The target was an OsmC family protein from Vibrio.

Target sequence: MSALGACSATDVVLILQEKGFEISGLENNVTHTLTDEEPRLYKSANLHFSVQSRGISESDILTVAKEAVSKHCHVCLMLQPKIKITCSAEVIAA

Starting minibinder: SEKDDLADKAMKILQELAKAKDPKDLQKAADKMADVAKEALDVAKDKGKEAEKIKKDIDKAKKEYNDGGKKDKKVILKYIKANNNAVGLLA

Folding the sequences together gives this model.
Amino acid sequence: MSALGACSATDVVLILQEKGFEISGLENNVTHTLTDEEPRLYKSANLHFSVQSRGISESDILTVAKEAVSKHCHVCLMLQPKIKITCSAEVIAA
Amino acid sequence: SEKDDLADKAMKILQELAKAKDPKDLQKAADKMADVAKEALDVAKDKGKEAEKIKKDIDKAKKEYNDGGKKDKKVILKYIKANNNAVGLLA
């Protein structure tokens, strides 16, 4: 899960840079669920992006994150649809 | 572990990328990510053809970067993206 977190976070920052958003930091907190059956496999993961910025909204972050997950992040593309990936976001005051 | 250490390095580089304002800042992040990507490809040798495809993408982006693209934000970001895909092999 640490590589999923790092890889997806970098893709989000790359899109934010390309679009010209001004940010000063980003954290990605990854959580997951497991199947009920043995062996317990990953069933879902949530990517919670906390972005430090004065000029971005949660909606902007979510739009970018969903684009990254569906089109750009190789790890996300490899894991889906077997593992459901969701995003959440918050803005941290700069 | 080696994989966790590389992911941690990538996260630190990500913070530099997030704060980057000009091409020189972006170049520093790109060069550091390339170093991490080289280690990630070595650790992920067992990924075979996937690793080969990612290495080819890196080589292509590296050529554009070195052939006059170091001041072009779009070229720098494509190089960082290609190298980040190698970090993804550690997943």
């Amino acid at each position: 899960m640490s590589a999923l977190g790092a890889c997806s976070a970098t893709d989000v920052v790359l899109i934010l840079q390309e679009k010209g958003f001004e940010i000063s930091g980003l954290e990605n907190n990854v959580t997951h669920t497991l199947t009920d059956e043995e062996p317990r496999l990953y069933k879902s993961a949530n990517l919670h992006f906390s972005v430090q910025s004065r000029g971005i909204s949660e909606s902007d972050i979510l739009t970018v994150a969903k684009e990254a997950v569906s089109k750009h992040c190789h790890v996300c593309l490899m894991l889906q649809p077997k593992i459901k990936i969701t995003c959440s976001a918050e803005v941290i005051a700069a | 572990s080696e994989k966790d250490d590389l992911a941690d390095k990538a996260m630190k580089i990500l913070q530099e990328l997030a704060k980057a304002k000009d091409p020189k800042d972006l170049q520093k992040a790109a060069d550091k990510m390339a170093d991490v990507a080289k280690e990630a490809l070595d650790v992920a040798k067992d990924k075979g053809k996937e690793a080969e495809k990612i290495k080819k993408d890196i080589d292509k982006a590296k050529k554009e970067y070195n052939d006059g693209g170091k001041k072009d934000k779009k070229v720098i970001l494509k190089y960082i993206k290609a190298n980040n895909n190698a970090v993804g092999l550690l997943a």

All structures and binding outcomes here were computed predictions, and none came from an assay.

The binder variant A20->V + L26->N was predicted to bind far less tightly than the starting design. In a binder loop, V20 kept the backbone hydrogen bond that A20 had made to target Q17. On helix 2, binder L26 had only grazed that glutamine, whereas N26 hydrogen-bonded to it. Elsewhere, binder L14 gained packing on target T10, but binder D4, L17 and K19 lost contacts with target S2, L14 and S24, respectively. Neither mutation could be blamed separately, and both were dropped.

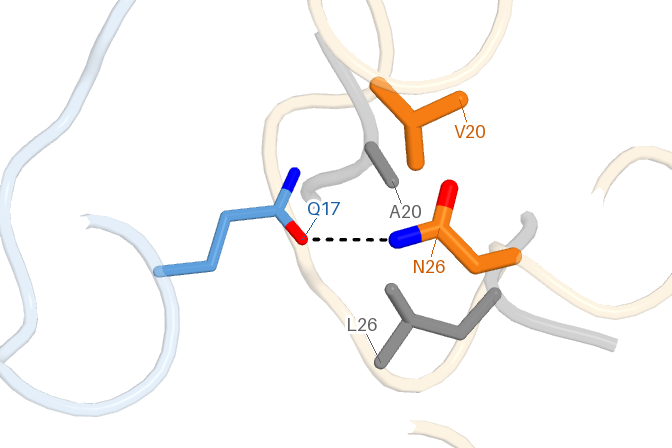
A20->V + L26->N beside target Q17, with old side chains in gray, new ones in orange and target residues in blue. Each close-up shows one of several predicted models, with close polar atoms joined by dashes; only those that persist from model to model count as bonds in the text.

The L17->I variant outperformed the starting design in predicted binding and became the best design so far. On helix 1, the leucine had rested against target V13 and L14. Isoleucine kept the contact with target V13 and the backbone hydrogen bond to target Q17. Nearby, binder L14 traded target V13 for target T10 and L26, and binder A18 gained a backbone hydrogen bond to target Q17, although binder L77 left target L14. Branching closer to the backbone may have let helix 1 settle better against the target.

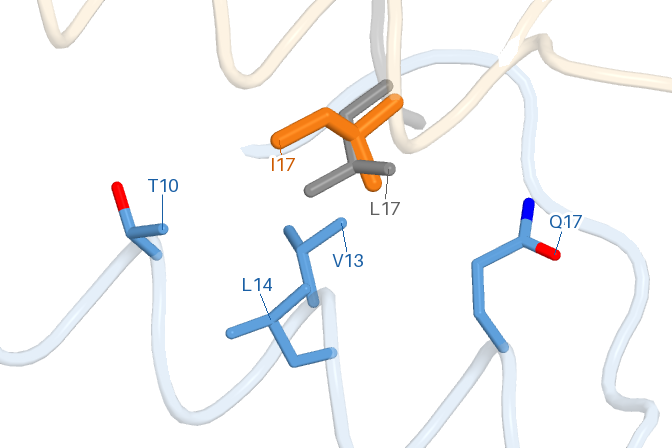
L17->I with target T10, V13, L14 and Q17.

With A7->T applied, predicted binding was roughly maintained. This helix 1 residue shifted its packing from target S2 to target A3. Binder D4 lost its hydrogen bond to target S2, and binder E50 lost its packing on target M78. The slightly larger side chain seemed tolerated without adding anything, so A7 stayed.

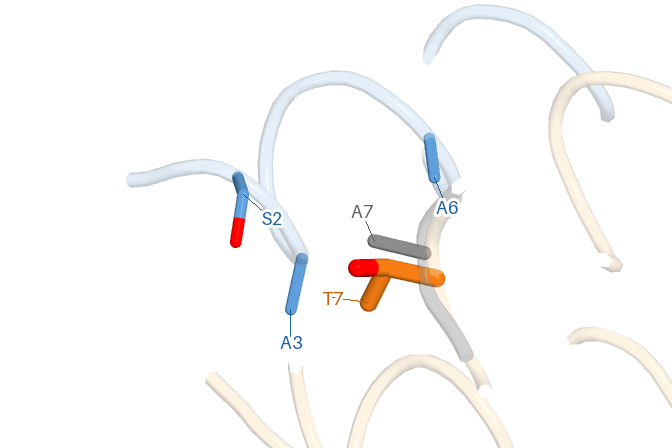
A7->T with target S2, A3 and A6.

For modelled binding, A20->H was detrimental. The loop kept its backbone hydrogen bond to target Q17. However, binder K73 lost its hydrogen bond to that residue's backbone, and both binder K73 and L77 stopped packing against it. New contacts with target E22 and L14 did not make up the difference. A side chain larger than alanine may have disturbed the fit around target Q17, and A20 was retained.

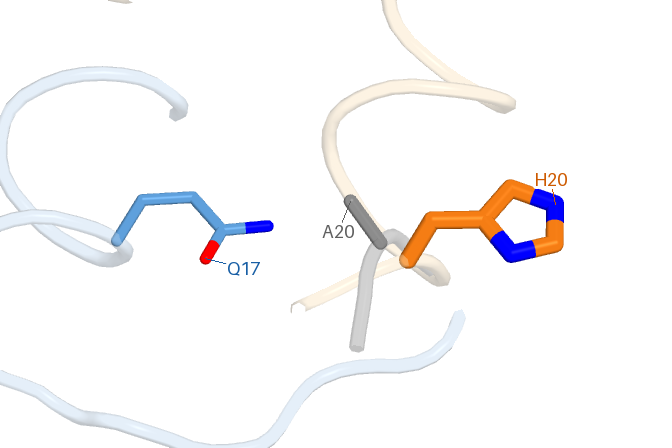
A20->H beside target Q17.

Taken alone, D4->E was expected to leave binding about as tight as in the best design so far. Early in helix 1, the aspartate had hydrogen-bonded to target S2, which the longer glutamate only brushed. Binder E50 also came away from target M78. Neither contact therefore appeared essential, and the mutation was not kept.

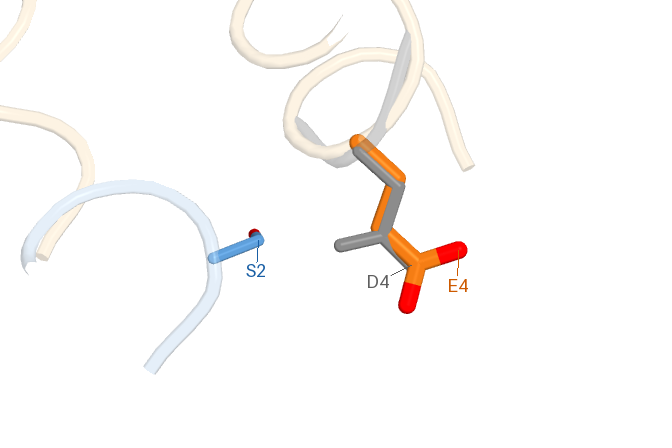
D4->E beside target S2.

The pair I17->F + E50->H fell far short of the best design so far in computed binding. Binder F17 lay against target V13 and L14 but lacked the backbone hydrogen bond to target Q17. On helix 3, H50 replaced a hydrogen bond to target H74 with packing and still met target M78. Binder A7 and M11 gained packing, while hydrogen bonds were lost from binder D4 to target S2, from binder A20 to target Q17, and from binder K73 to that glutamine's backbone. The phenyl ring may have been too bulky there, but its effect was not isolated. The pair was dropped.

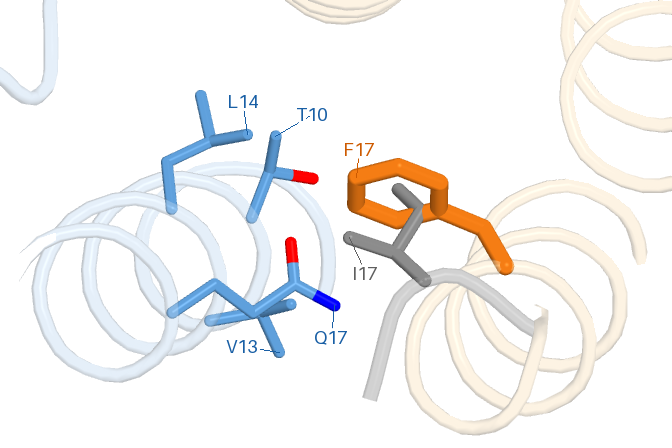
I17->F with target T10, V13, L14 and Q17.

With A7->K + A20->L applied, predicted binding was greatly reduced. Binder A7 had sat against target S2, and the backbone of binder A20 had hydrogen-bonded to target Q17. The variant could not be placed reliably on the target, so its contacts were unknown. Crowding at either former alanine was plausible, and both alanines stayed.

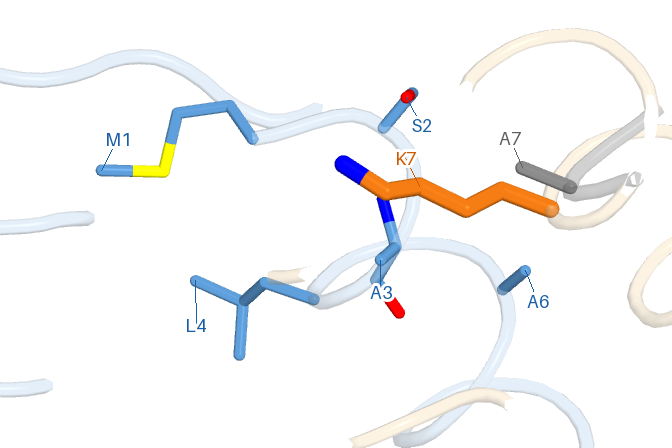
A7->K, with the variant laid onto the earlier design's pose, near target M1, S2, A3, L4 and A6.

As far as computed binding went, K19->I + M33->I was strongly detrimental. At the end of helix 1, I19 packed against target S24 as the lysine had, though without its charge. On helix 2, M33 had lightly touched target T10, while I33 made no lasting target contact. Binder A18 gained packing on target V13. These small changes did not explain so large a drop, and neither mutation was carried forward.

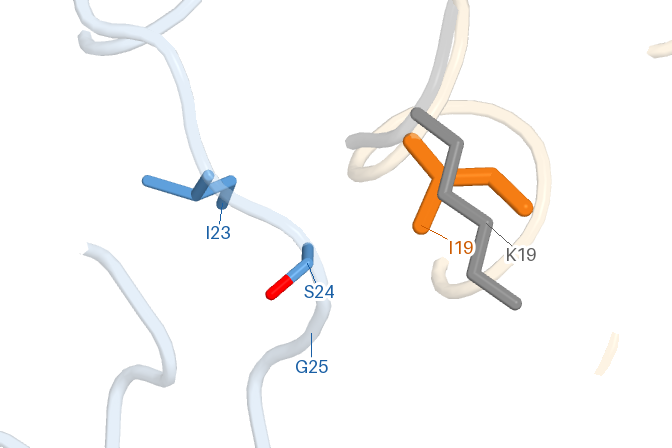
K19->I with target I23, S24 and G25.

The M33->T variant was predicted to bind about as tightly as the best design so far. The smaller, polar threonine gave up methionine's glancing contact with target T10, and binder E50 no longer packed against target M78. The methionine's direct contact evidently mattered little, but with nothing gained, M33 stayed.

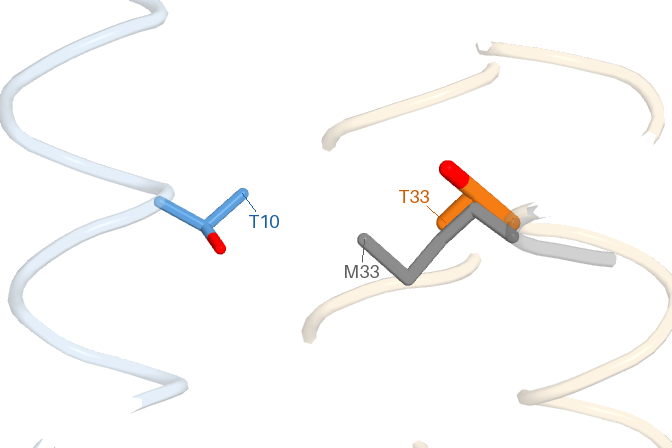
M33->T near target T10.

The N84->W variant underperformed the best design so far by a wide margin in modelled binding. On helix 4, the asparagine had packed against target C7 and T10 and hydrogen-bonded to target D11 and the backbone of target C7. Tryptophan lay on target A6 and T10 and made neither bond. Binder A18 gained target V13, but binder D4 and A7 lost target S2, and binder L14 lost target L26. The large ring may have wedged the surfaces apart, and it was not kept.

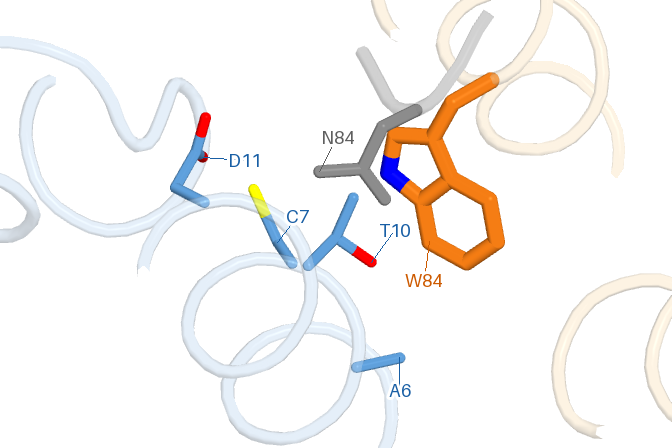
N84->W with target A6, C7, T10 and D11.

With M33->L applied, binding was predicted to weaken, so M33 again stayed. Leucine lost the faint contact with target T10. Binder L14 also lost target T10, and binder A18 exchanged its backbone hydrogen bond to target Q17 for packing on target V13, while binder L77 regained target L14. Since threonine had been tolerated without reaching the target, the cost may have been indirect, arising from how leucine fitted inside the binder.

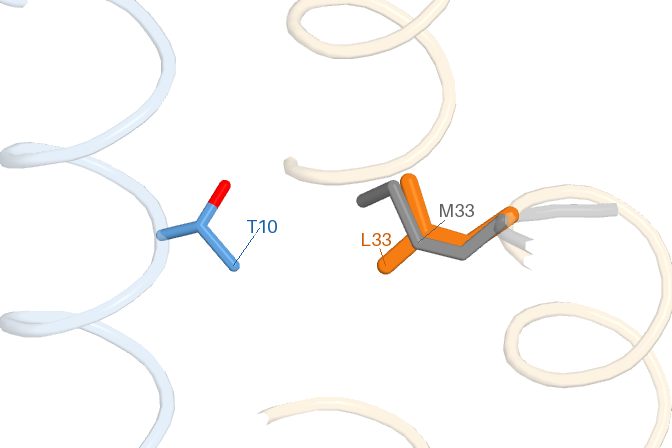
M33->L near target T10.

For predicted binding, I17->F + K81->Y was very harmful. Binder I17 had contacted target V13 and Q17. On helix 4, K81 had formed a salt bridge with target D11, hydrogen-bonded to the backbone of target H72, and packed against both and target L14. No trustworthy arrangement of the new complex emerged. Tyrosine could not have supplied lysine's positive charge, but F17 had already appeared in a poor variant, so the blame could not be divided. Both were dropped.

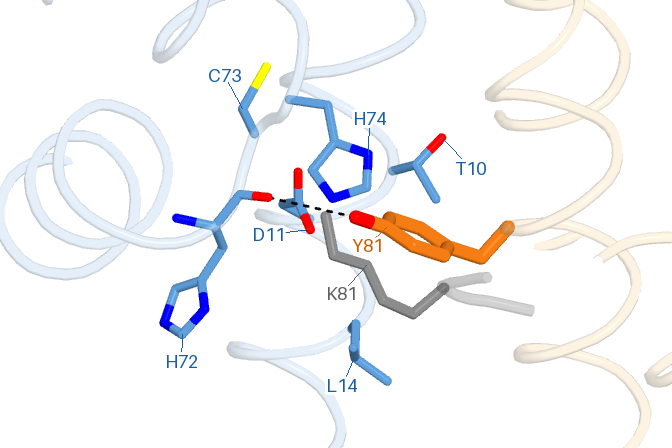
K81->Y with target T10, D11, L14, H72, C73 and H74.

The A20->T + M33->Q variant was expected to bind much less tightly than the best design so far and was set aside. Binder T20 preserved the backbone hydrogen bond to target Q17, and binder Q33 skimmed target T10 as methionine had. Packing elsewhere was gained at target V13 and E22 and lost at target L26 and M78. The result fitted a preference for alanine at binder position 20, although the contacts gave no clear cause and Q33 may have contributed.

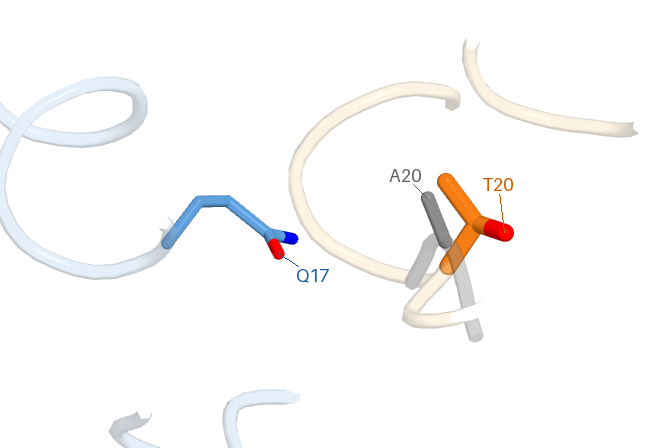
A20->T beside target Q17.

The Q15->T variant trailed far behind the best design so far in computed binding. From helix 1, the glutamine had hydrogen-bonded to the backbone of target L26, in a strand. Threonine made no stable target contact, and binder L14 and E50 lost their packing on target T10 and M78, respectively. Although polar, threonine was probably too short to reach the strand. Q15 was retained.

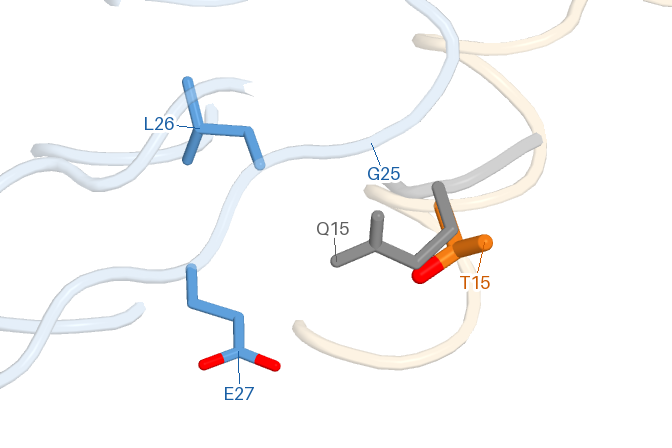
Q15->T with target G25, L26 and E27.

With binder L14->A applied, predicted binding was enhanced, and this variant became the best design so far. On helix 1, alanine kept the leucine's packing against target A9 and T10 but no longer reached target L26. Binder M11 gained target A9 and binder L77 regained target L14, while binder A18 lost its backbone hydrogen bond to target Q17. Removing bulk opposite the target helix may have let neighbouring side chains fit more closely.

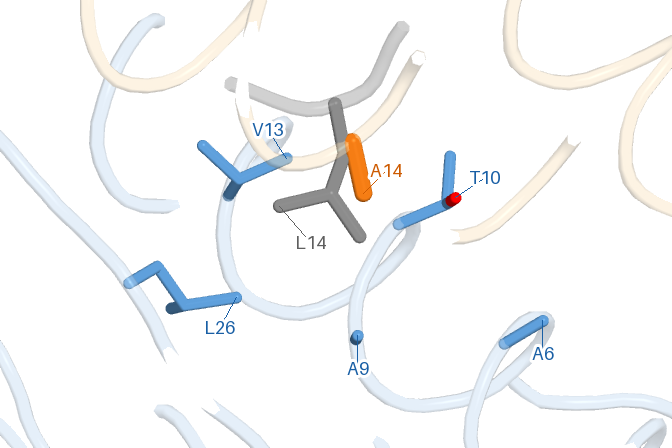
Binder L14->A with target A6, A9, T10, V13 and L26.

As far as modelled binding went, I54->A + N84->V was beneficial, and both mutations were kept. On helix 3, I54 had just grazed target H74, and A54 had no steady contact. Binder N84 had by then lost its hydrogen bond to target D11. Valine also gave up the bond to the backbone of target C7 but still packed on target C7 and T10. Binder N85 gained a hydrogen bond to target H74 and binder V87 gained packing on target C7, while binder K81 stopped packing on target H72. A compact nonpolar residue may have fitted where tryptophan could not, but neither mutation was tested alone.

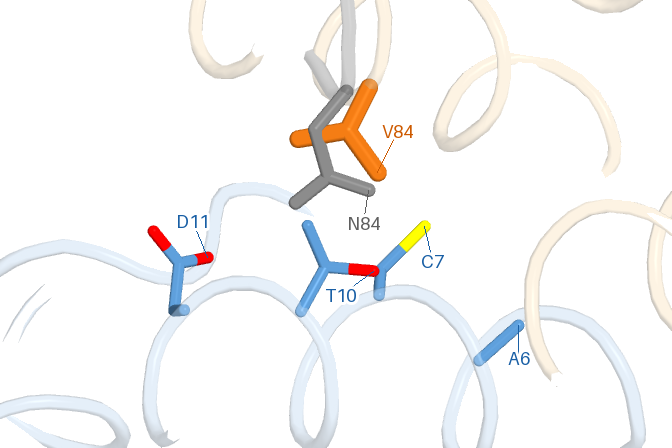
N84->V with target A6, C7, T10 and D11.

The overall best design carried L14->A + L17->I + I54->A + N84->V. It was predicted to bind far better than the start, and its interface was modelled with confidence.

Final sequence: SEKDDLADKAMKIAQEIAKAKDPKDLQKAADKMADVAKEALDVAKDKGKEAEKAKKDIDKAKKEYNDGGKKDKKVILKYIKANVNAVGLLA

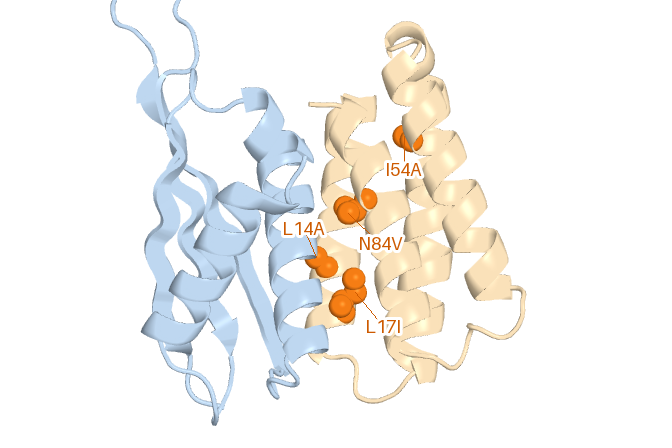
The whole final complex, with the target in pale blue, the binder in pale orange and side chains that differ from the start as orange spheres.

The predictions favored a binder that met this target through helices 1 and 4, with compact nonpolar side chains facing the target helix from A6 to L14. Alanine was preferred to leucine at binder position 14, and isoleucine to leucine at 17. Valine at 84 was favored in combination with alanine at 54. Binder M11, A18, L77, I80 and V87 supplied further packing, though none was varied.

Around that packing, the favored design used polar side chains with enough reach. The clearest case was binder Q15, bonded to the backbone of target L26. Binder K81 paired with target D11, binder N85 bonded to target H74, and binder K73 joined the backbones of binder I17 and A20 in holding target Q17.

The predictions disfavored threonine at binder position 15, histidine at 20, leucine at 33 and tryptophan at 84. Aromatic residues at 17 or 81 and other replacements for A20 also looked unfavorable, but only in paired mutations. D4->E, A7->T and M33->T made little difference. Overall, the predictions favored a close fit over added bulk, with the polar contacts to target Q17, L26 and D11 preserved.